# Designing a nanobody against a STAS domain-containing protein

The target is a STAS domain-containing protein from Alphaproteobacteria: MIMPKVQIHVDKEHTVHIDIAGPLNHTTWAAIRRECHELDDLRVVRVNLAGVQSIDSAGIGVLLMIRECAEKKNGRVMITGAMKNPNVNQIVKLAHLDKIFTIE

The starting nanobody, numbered sequentially along its chain: EVQLVESGGGLVQTGGSLRLSCTASGSISSFDGLGWYRQVPGTQYELVAGIWDFGFTRYEDSVKGRFTISRDNAKNTLYLQMNSLKPEDTGMYYCAGLILRTVKISWGQGTQVTVSS

Modelled complex:
């Protein structure tokens, strides 16, 4: 069983970085939920998918929940590392995720 | 392979309504997402509306508020309710099913929608 790894840090410019490695699925939300609700400043959130090995529909749902959380606090979410990661880029193209998310 | 068959297209006047149906030969629950695409001949396919297995829907900007996507898993059917139709909605409409694990999309054969002025 491959478990998701999530690292969250805030840089000097107050950008929240969420780095996801391994599977992006329903278990990924548990790793993020507390931080999403408890961080005071979510004005800029960058979700890095460079280390993602797989993604299912529940994983798309997790990204939507992160976006909703930031937007409730007047923030915005950017997806990074997706174009360089074939495991994710294929899904971005297939599901037109650029219509749903801001992706670099 | 699950086959998808569209129906409900036709000729309608501007301002009219149509309801498209897409029936699957197997279970539509096997798809992570379902959607309607359209194409004007000589152009690229455009995602009109999509629905994920967890219920999230999305719409192309020009159809928001006029089109509603829905599904009935018991009937193995995906629907597109199209209201307030405009001539620019004219095109061939395709049902599509997405399986993320295999990065695969299954297409229907299409149903023509023609909106006259």
């Amino acid at each position: 069983m491959i478990m998701p790894k999530v690292q969250i840090h805030v840089d000097k410019e107050h950008t929240v970085h969420i780095d996801i490695a391994g599977p992006l699925n329903h278990t990924t939300w548990a790793a993020i939920r507390r931080e999403c609700h408890e961080l005071d400043d979510l004005r800029v959130v960058r979700v890095n998918l460079a280390g993602v090995q797989s993604i299912d529909s529940a994983g798309i749902g997790v990204l939507l929940m992160i976006r909703e959380c930031a937007e409730k606090k007047n923030g915005r979410v950017m997806i990074t590392g997706a174009m360089k990661n074939p495991n994710v880029n294929q899904i971005v193209k297939l599901a037109h995720l650029d219509k749903i998310f801001t992706i670099e | 392979e699950v086959q998808l068959v569209e129906s409900g297209g036709g000729l309608v006047q501007t301002g009219g309504s149509l309801r498209l149906s897409c029936t699957a030969s197997g279970s539509i629950s096997s798809f992570d997402g379902l959607g309607w695409y359209r194409q004007v001949p000589g152009t690229q396919y455009e995602l009109v509306a999509g629905i994920w297995d967890f219920g999230f829907t999305r719409y192309e900007d020009s159809v928001k508020g006029r089109f509603t996507i829905s599904r009935d898993n018991a009937k193995n059917t995906l629907y597109l309710q199209m209201n307030s139709l405009k001539p620019e909605d004219t095109g061939m409409y395709y049902c599509a099913g997405l399986i993320l694990r295999t990065v695969k999309i299954s297409w229907g054969q299409g149903t023509q929608v023609t909106v006259s002025s």

Every structure and binding outcome here is computed rather than measured.

1. Do D32S, F54W and L98K together tend to improve or spoil predicted binding? The nanobody's D32 rests against target S57, its F54 against target S57, I60, G61 and L64, and its L98 against target L94 and A95. They tend to spoil it, so the starting design remains the running best. The variant has no reliable pose. Extra bulk at 54 or a charge beside nonpolar residues could be responsible, but the substitutions can't be judged separately.

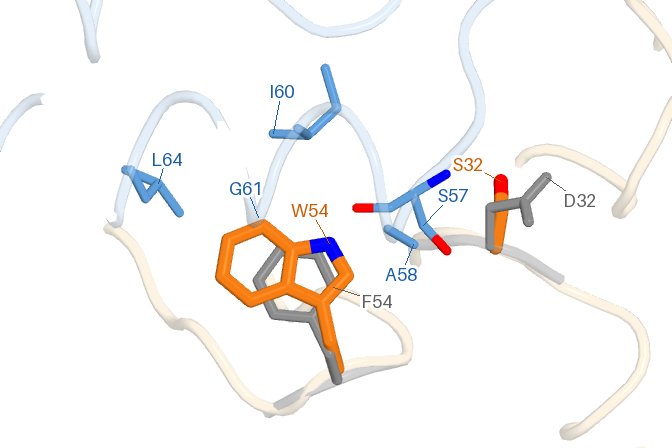
F54W and D32S on the earlier pose near target S57, I60, G61 and L64, with old side chains gray, new ones orange and target residues blue. Each close-up shows one of several predicted models, with close polar atoms joined by dashes; some don't hold up in repeat predictions, and the text doesn't count them.

2. Is predicted binding enhanced by the F54K and V103S variant? F54 covers the target's helical surface around I60, while V103 in CDR3 meets target Q90, I91 and L94. No, it is diminished, and the pair is dropped. The nanobody's placement becomes uncertain. Both substitutions put polar groups against largely greasy surfaces, so either could be costly.

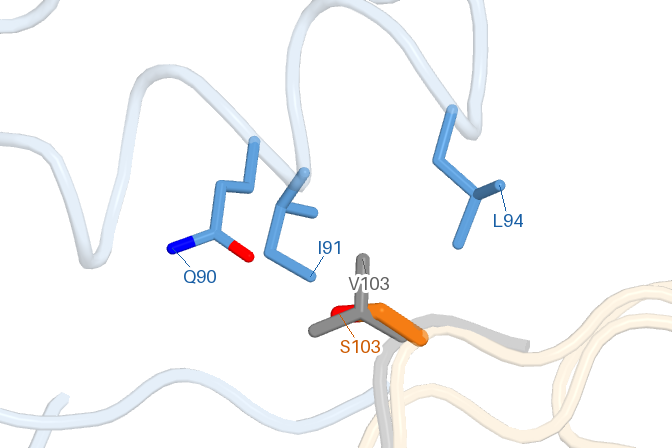
V103S on the earlier pose, beside target Q90, I91 and L94.

3. What is the predicted verdict on D53Y: tighter, looser or the same binding? D53 in CDR2 forms a hydrogen bond with target S57. Looser, and aspartate stays. No dependable pose emerges. A short carboxylate is a good partner for serine, and tyrosine probably can't bring its hydroxyl to the same spot.

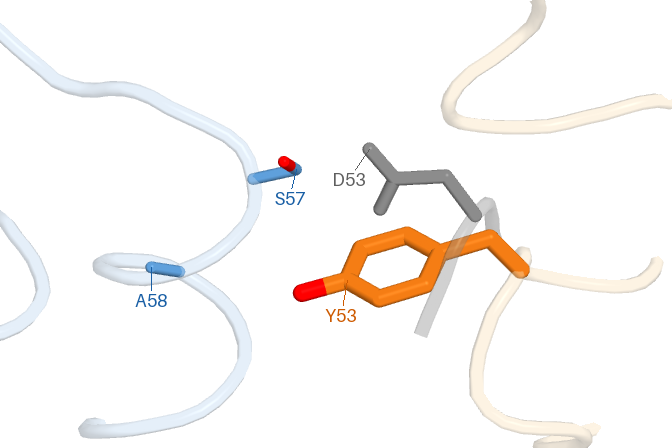
D53Y near target S57 and A58.

4. Are D32M and I99L expected to help or hurt binding? D32 in CDR1 lies against target S57, and I99 in CDR3 only grazes target L94. They hurt it in the prediction, and neither is kept. The binding arrangement is left unresolved. Replacing aspartate with a long nonpolar chain is the bigger chemical change, though the leucine could also matter.

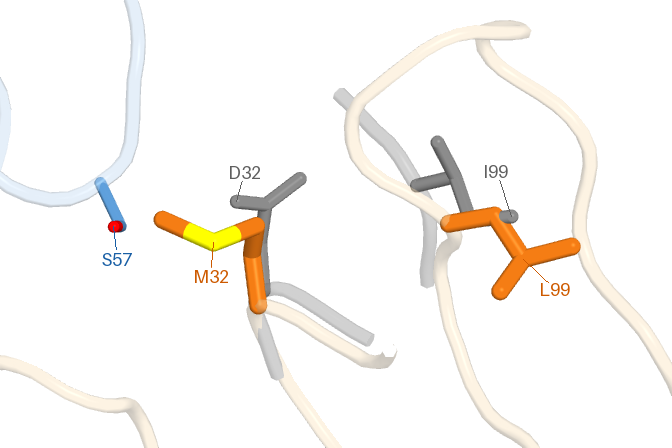
The D32M and I99L variant on the earlier pose, near target S57.

5. Does F56Y enhance predicted binding? F56 in CDR2 leans on target L64. Yes, it is enhanced, and this becomes the running best. Y56 keeps the L64 contact and adds a hydrogen bond to target R67. Tyrosine seems to suit this boundary between nonpolar and charged surface, offering a ring to the leucine and a hydroxyl to the arginine.

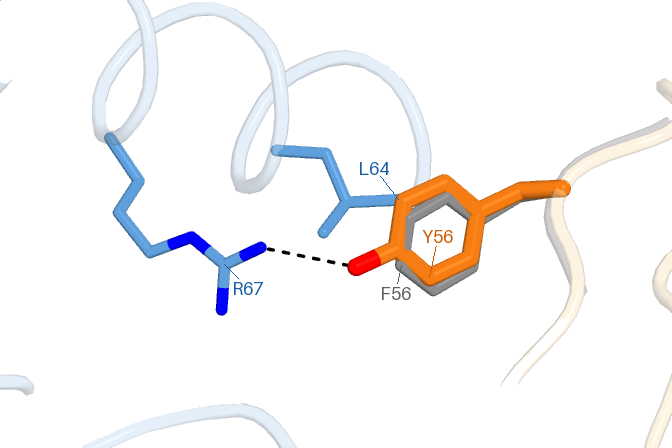
F56Y beside target L64 and R67.

6. Is the modelled binding tighter, looser or the same with D53N, F54Q and L98A? D53 bonds to target S57, F54 covers the neighboring patch through L64, and L98 touches target L94 and A95. Much looser, so all three are discarded. There is no trustworthy pose to inspect. Losing an aromatic ring, most of a leucine and a charge at once plausibly removes too much of the interface.

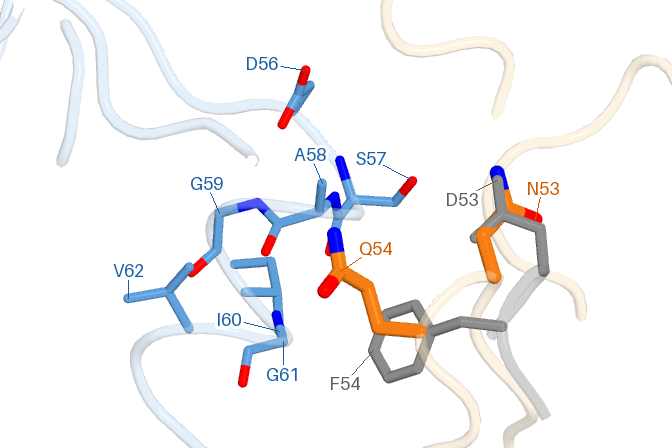
F54Q and D53N on the earlier pose, along the target stretch from D56 to V62.

7. Do D32N, D53W and L98I tend to improve or spoil predicted binding? Both aspartates meet target S57, and L98 sits against target L94 and A95. They spoil it badly, and the running best stands. The complex can't be placed with confidence. D53W echoes the bulky aromatic of round 3, making it a suspect, but the two subtler substitutions aren't cleared.

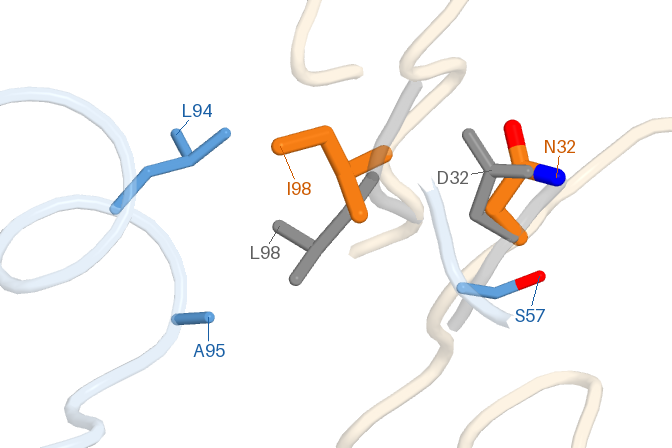
L98I and D32N on the earlier pose, near target S57, L94 and A95.

8. Is predicted binding enhanced by F54V, Y56F and R58K? In CDR2, F54 covers the target's I60 patch and Y56 meets target L64 and R67. R58 hydrogen-bonds to the backbone of target A95 and H96 and touches I100. No, it is greatly diminished, and nothing carries forward. The pose is unreliable. Y56F undoes the gain of round 5 and valine offers far less surface than phenylalanine, while the lysine's share is unknown.

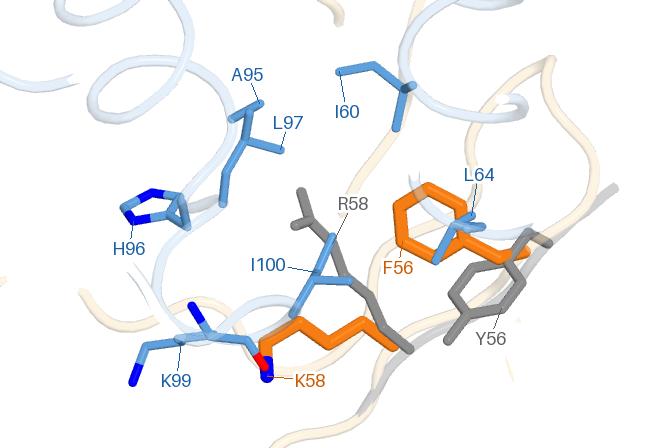
R58K and Y56F on the earlier pose, near target L64, A95, H96 and I100.

9. What is the computed verdict on R58I: tighter, looser or the same? R58 supplies hydrogen bonds to the target backbone at A95 and H96 and lies against I100. Much tighter, giving a new running best. I58 gives up those bonds but keeps the I100 contact. Meanwhile, the nanobody's Y56 now reaches target I100 and its W52 reaches target S57. A compact nonpolar side chain probably lets CDR2 settle closer and avoids the cost of partly burying a charge. Hydrogen bonds aren't always worth the residue that makes them.

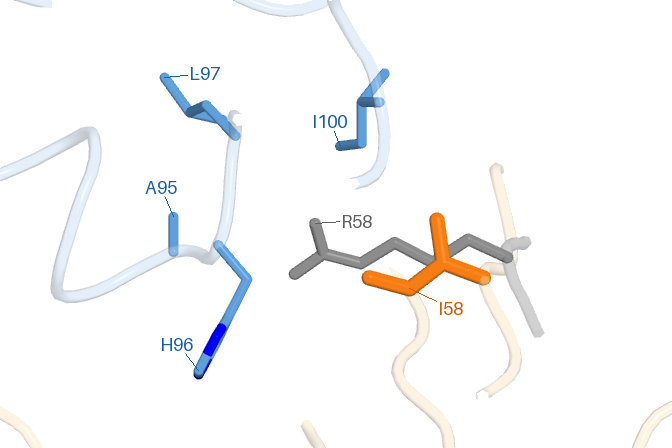
R58I beside target A95, H96, L97 and I100.

10. Does W52F tend to improve or spoil predicted binding? W52 in CDR2 contacts target S57, I60, A95 and I100. It seems to do neither, and tryptophan stays in the running best. F52 holds on to I60, A95 and I100 but loses S57, and the nanobody's V103 slips away from target I91. The smaller ring apparently covers the nonpolar surface that matters.

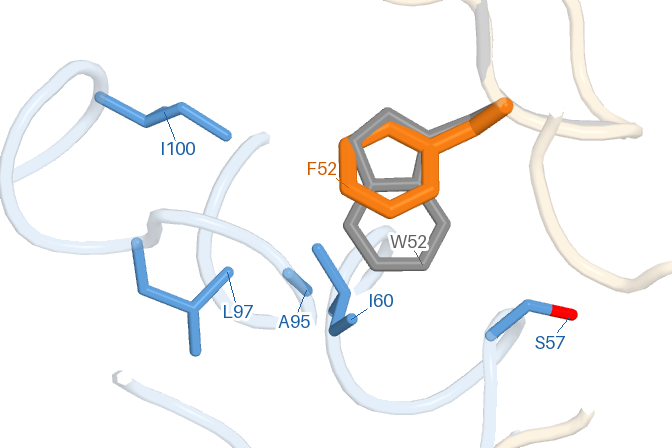
W52F among target S57, I60, A95 and I100.

11. Is binding expected to be enhanced by L100P? The nanobody's L100, in CDR3, nestles against target D56, S57 and I91. No, it is expected to fall sharply, so leucine is retained. No convincing pose remains. Proline has less reach and restricts the backbone, so it may both leave a gap and reshape the loop.

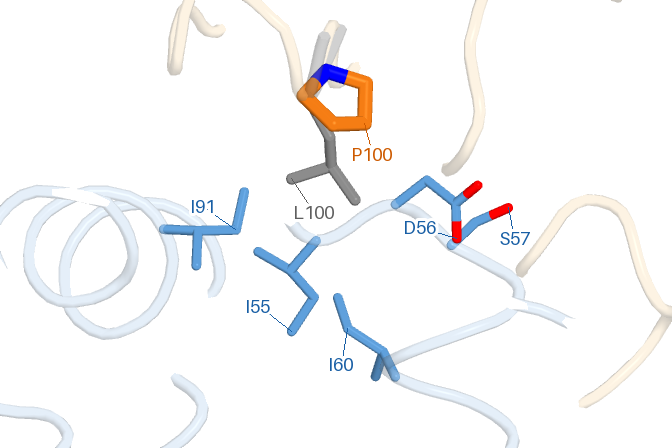
L100P near target D56, S57 and I91.

12. Does F54N make predicted binding tighter, looser or the same? F54 spans target S57, I60, G61 and L64. Much looser, and phenylalanine stays. The docking is again uncertain, but this time position 54 is the only change. Glycine leaves an open patch on the target helix where a flat ring can lie, and a small polar amide is probably a poor substitute.

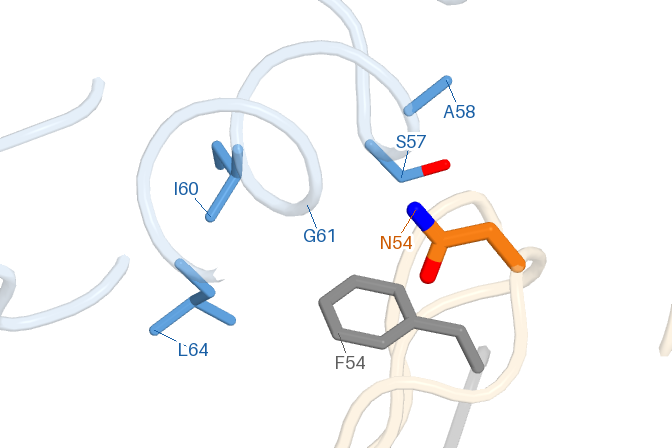
F54N facing target S57, I60, G61 and L64.

13. Do G33M and V103L tend to improve or spoil predicted binding? G33 in CDR1 has no lasting contact with the target, while V103 sits by target Q90, I91 and L94. They tend to improve it, and both join the running best. M33 reaches target A95, and L103 touches Q90, I91 and L94. Methionine may fill empty space and leucine may fit more snugly, but neither is tested alone.

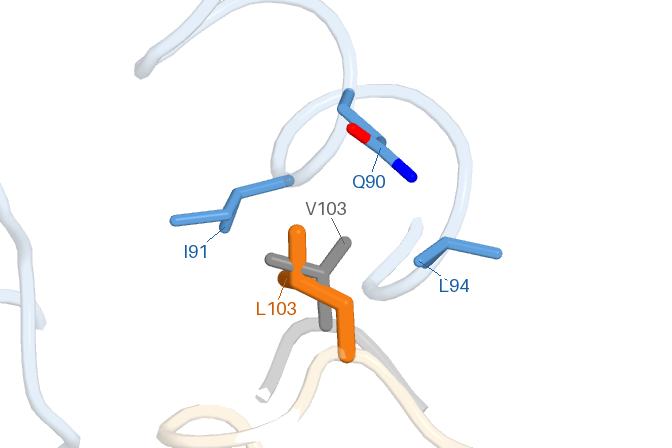
V103L beside target Q90, I91 and L94.

14. Is predicted binding enhanced by the D32Y variant? D32 rests against target S57. No, it is strongly diminished, and the substitution is dropped. The variant has no well-defined pose. Tyrosine may crowd the site, but the variants carrying serine, methionine or asparagine here also lose ground. Aspartate's charge or its influence on the loop could therefore matter, although those variants include other changes.

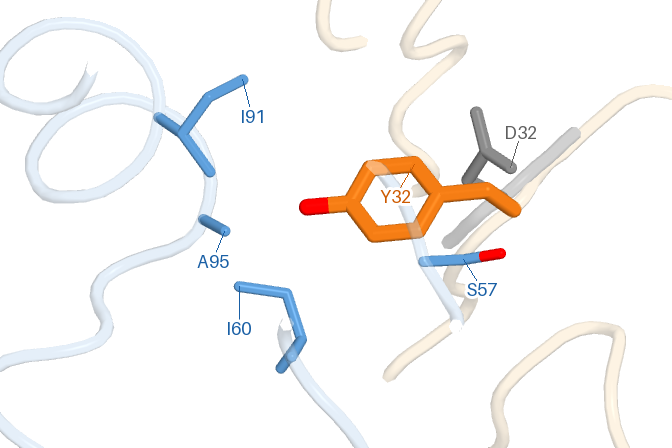
D32Y near target S57, I60, I91 and A95.

15. What is the predicted verdict on I28L: tighter, looser or the same? I28 in CDR1 makes no consistent contact with the target. About the same, so the running best is unchanged. L28 also stays clear of the target, and a conservative swap away from the interface presumably has little to alter.

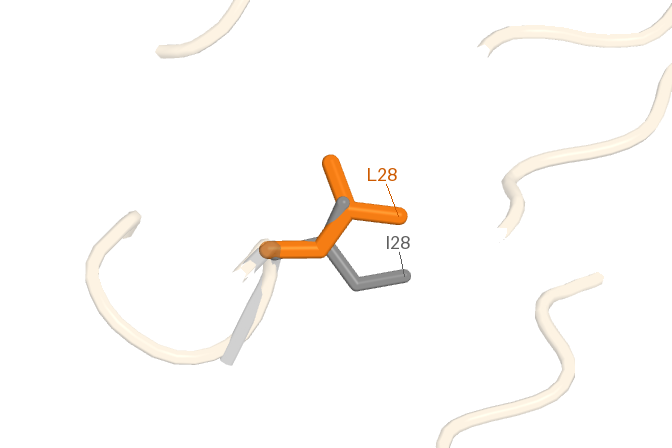
I28L, with no target residue close enough to be drawn.

16. Do I28L, W52F and I105M together improve or spoil predicted binding? I28 is off the interface, W52 now touches target S57, I60 and A95, and I105 in CDR3 rests on target L94. They improve it, and all three enter the running best. L28 still makes no steady contact, F52 trades S57 for target I100, and M105 only brushes L94. The contacts don't clearly explain the gain. I28L and W52F are each neutral alone (W52F on an earlier design), so it could come from I105M or from the combination.

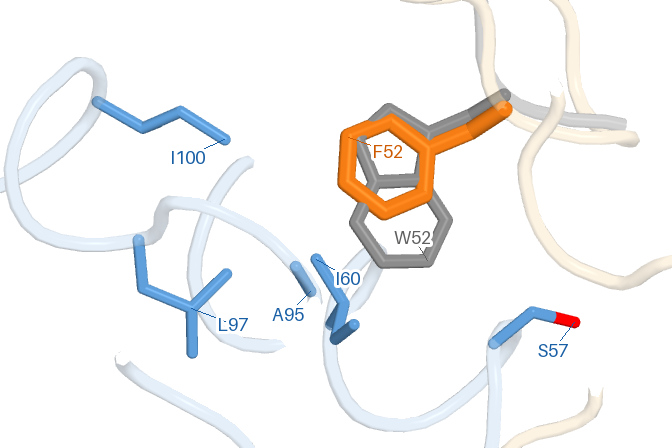
W52F beside target S57, I60, A95 and I100.

17. Does Y56R enhance the modelled binding? Y56 lies against target L64 and I100 and hydrogen-bonds to target R67. No, it is diminished, and tyrosine stays. R56 puts a positive charge close to R67. The nanobody's I58 picks up target K99, but its F54 loses target G61. Charge repulsion and the loss of the ring's packing likely explain the decline.

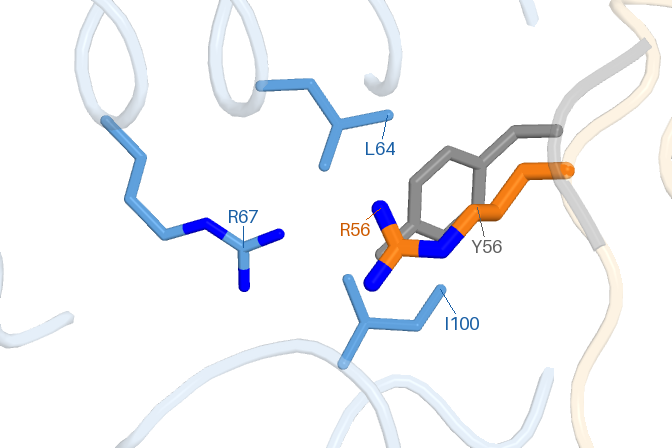
Y56R near target L64, R67 and I100.

The best design overall comes from round 16 and carries I28L, G33M, W52F, F56Y, R58I, V103L and I105M. It has a confidently modelled interface and is predicted to bind far better than the start.

Its sequence is: EVQLVESGGGLVQTGGSLRLSCTASGSLSSFDMLGWYRQVPGTQYELVAGIFDFGYTIYEDSVKGRFTISRDNAKNTLYLQMNSLKPEDTGMYYCAGLILRTLKMSWGQGTQVTVSS

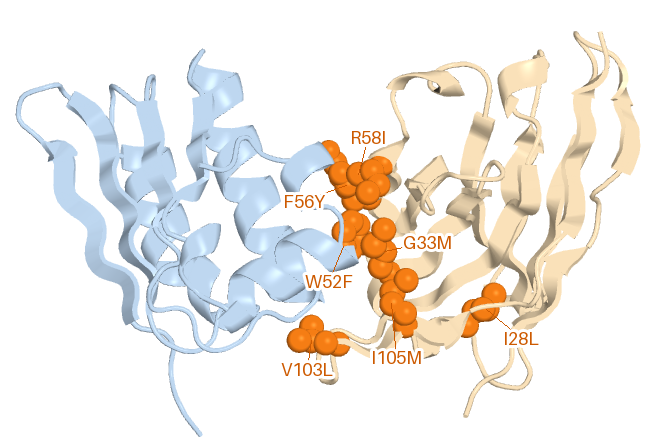
The final complex, with the target pale blue, the nanobody pale orange and the side chains that differ from the start as orange spheres.

So what does this target want? The predictions favor nonpolar coverage of its helical surface, with a few well-placed polar groups. In the nanobody's CDR2, that means phenylalanine at 54 over target I60, G61 and L64, and either phenylalanine or tryptophan at 52 against target I60 and A95. Position 56 favors tyrosine, which can both pack and bond to target R67. Position 58 favors isoleucine over arginine beside target I100, the largest predicted gain from any single substitution.

In CDR3, the favored design places leucines at 98, 100 and 103 along target I91, L94 and A95, with M33 from CDR1 joining them at A95. The evidence for 33, 98 and 103 comes only from combined substitutions. Nanobody D32 and D53 are best left beside target S57. Framework Y37 and L47 meet target H96 but are never varied.

The predictions argue against bulky aromatics at nanobody positions 32 and 53, a small polar residue at 54, proline at 100, and a positive charge at 56 facing the target's R67.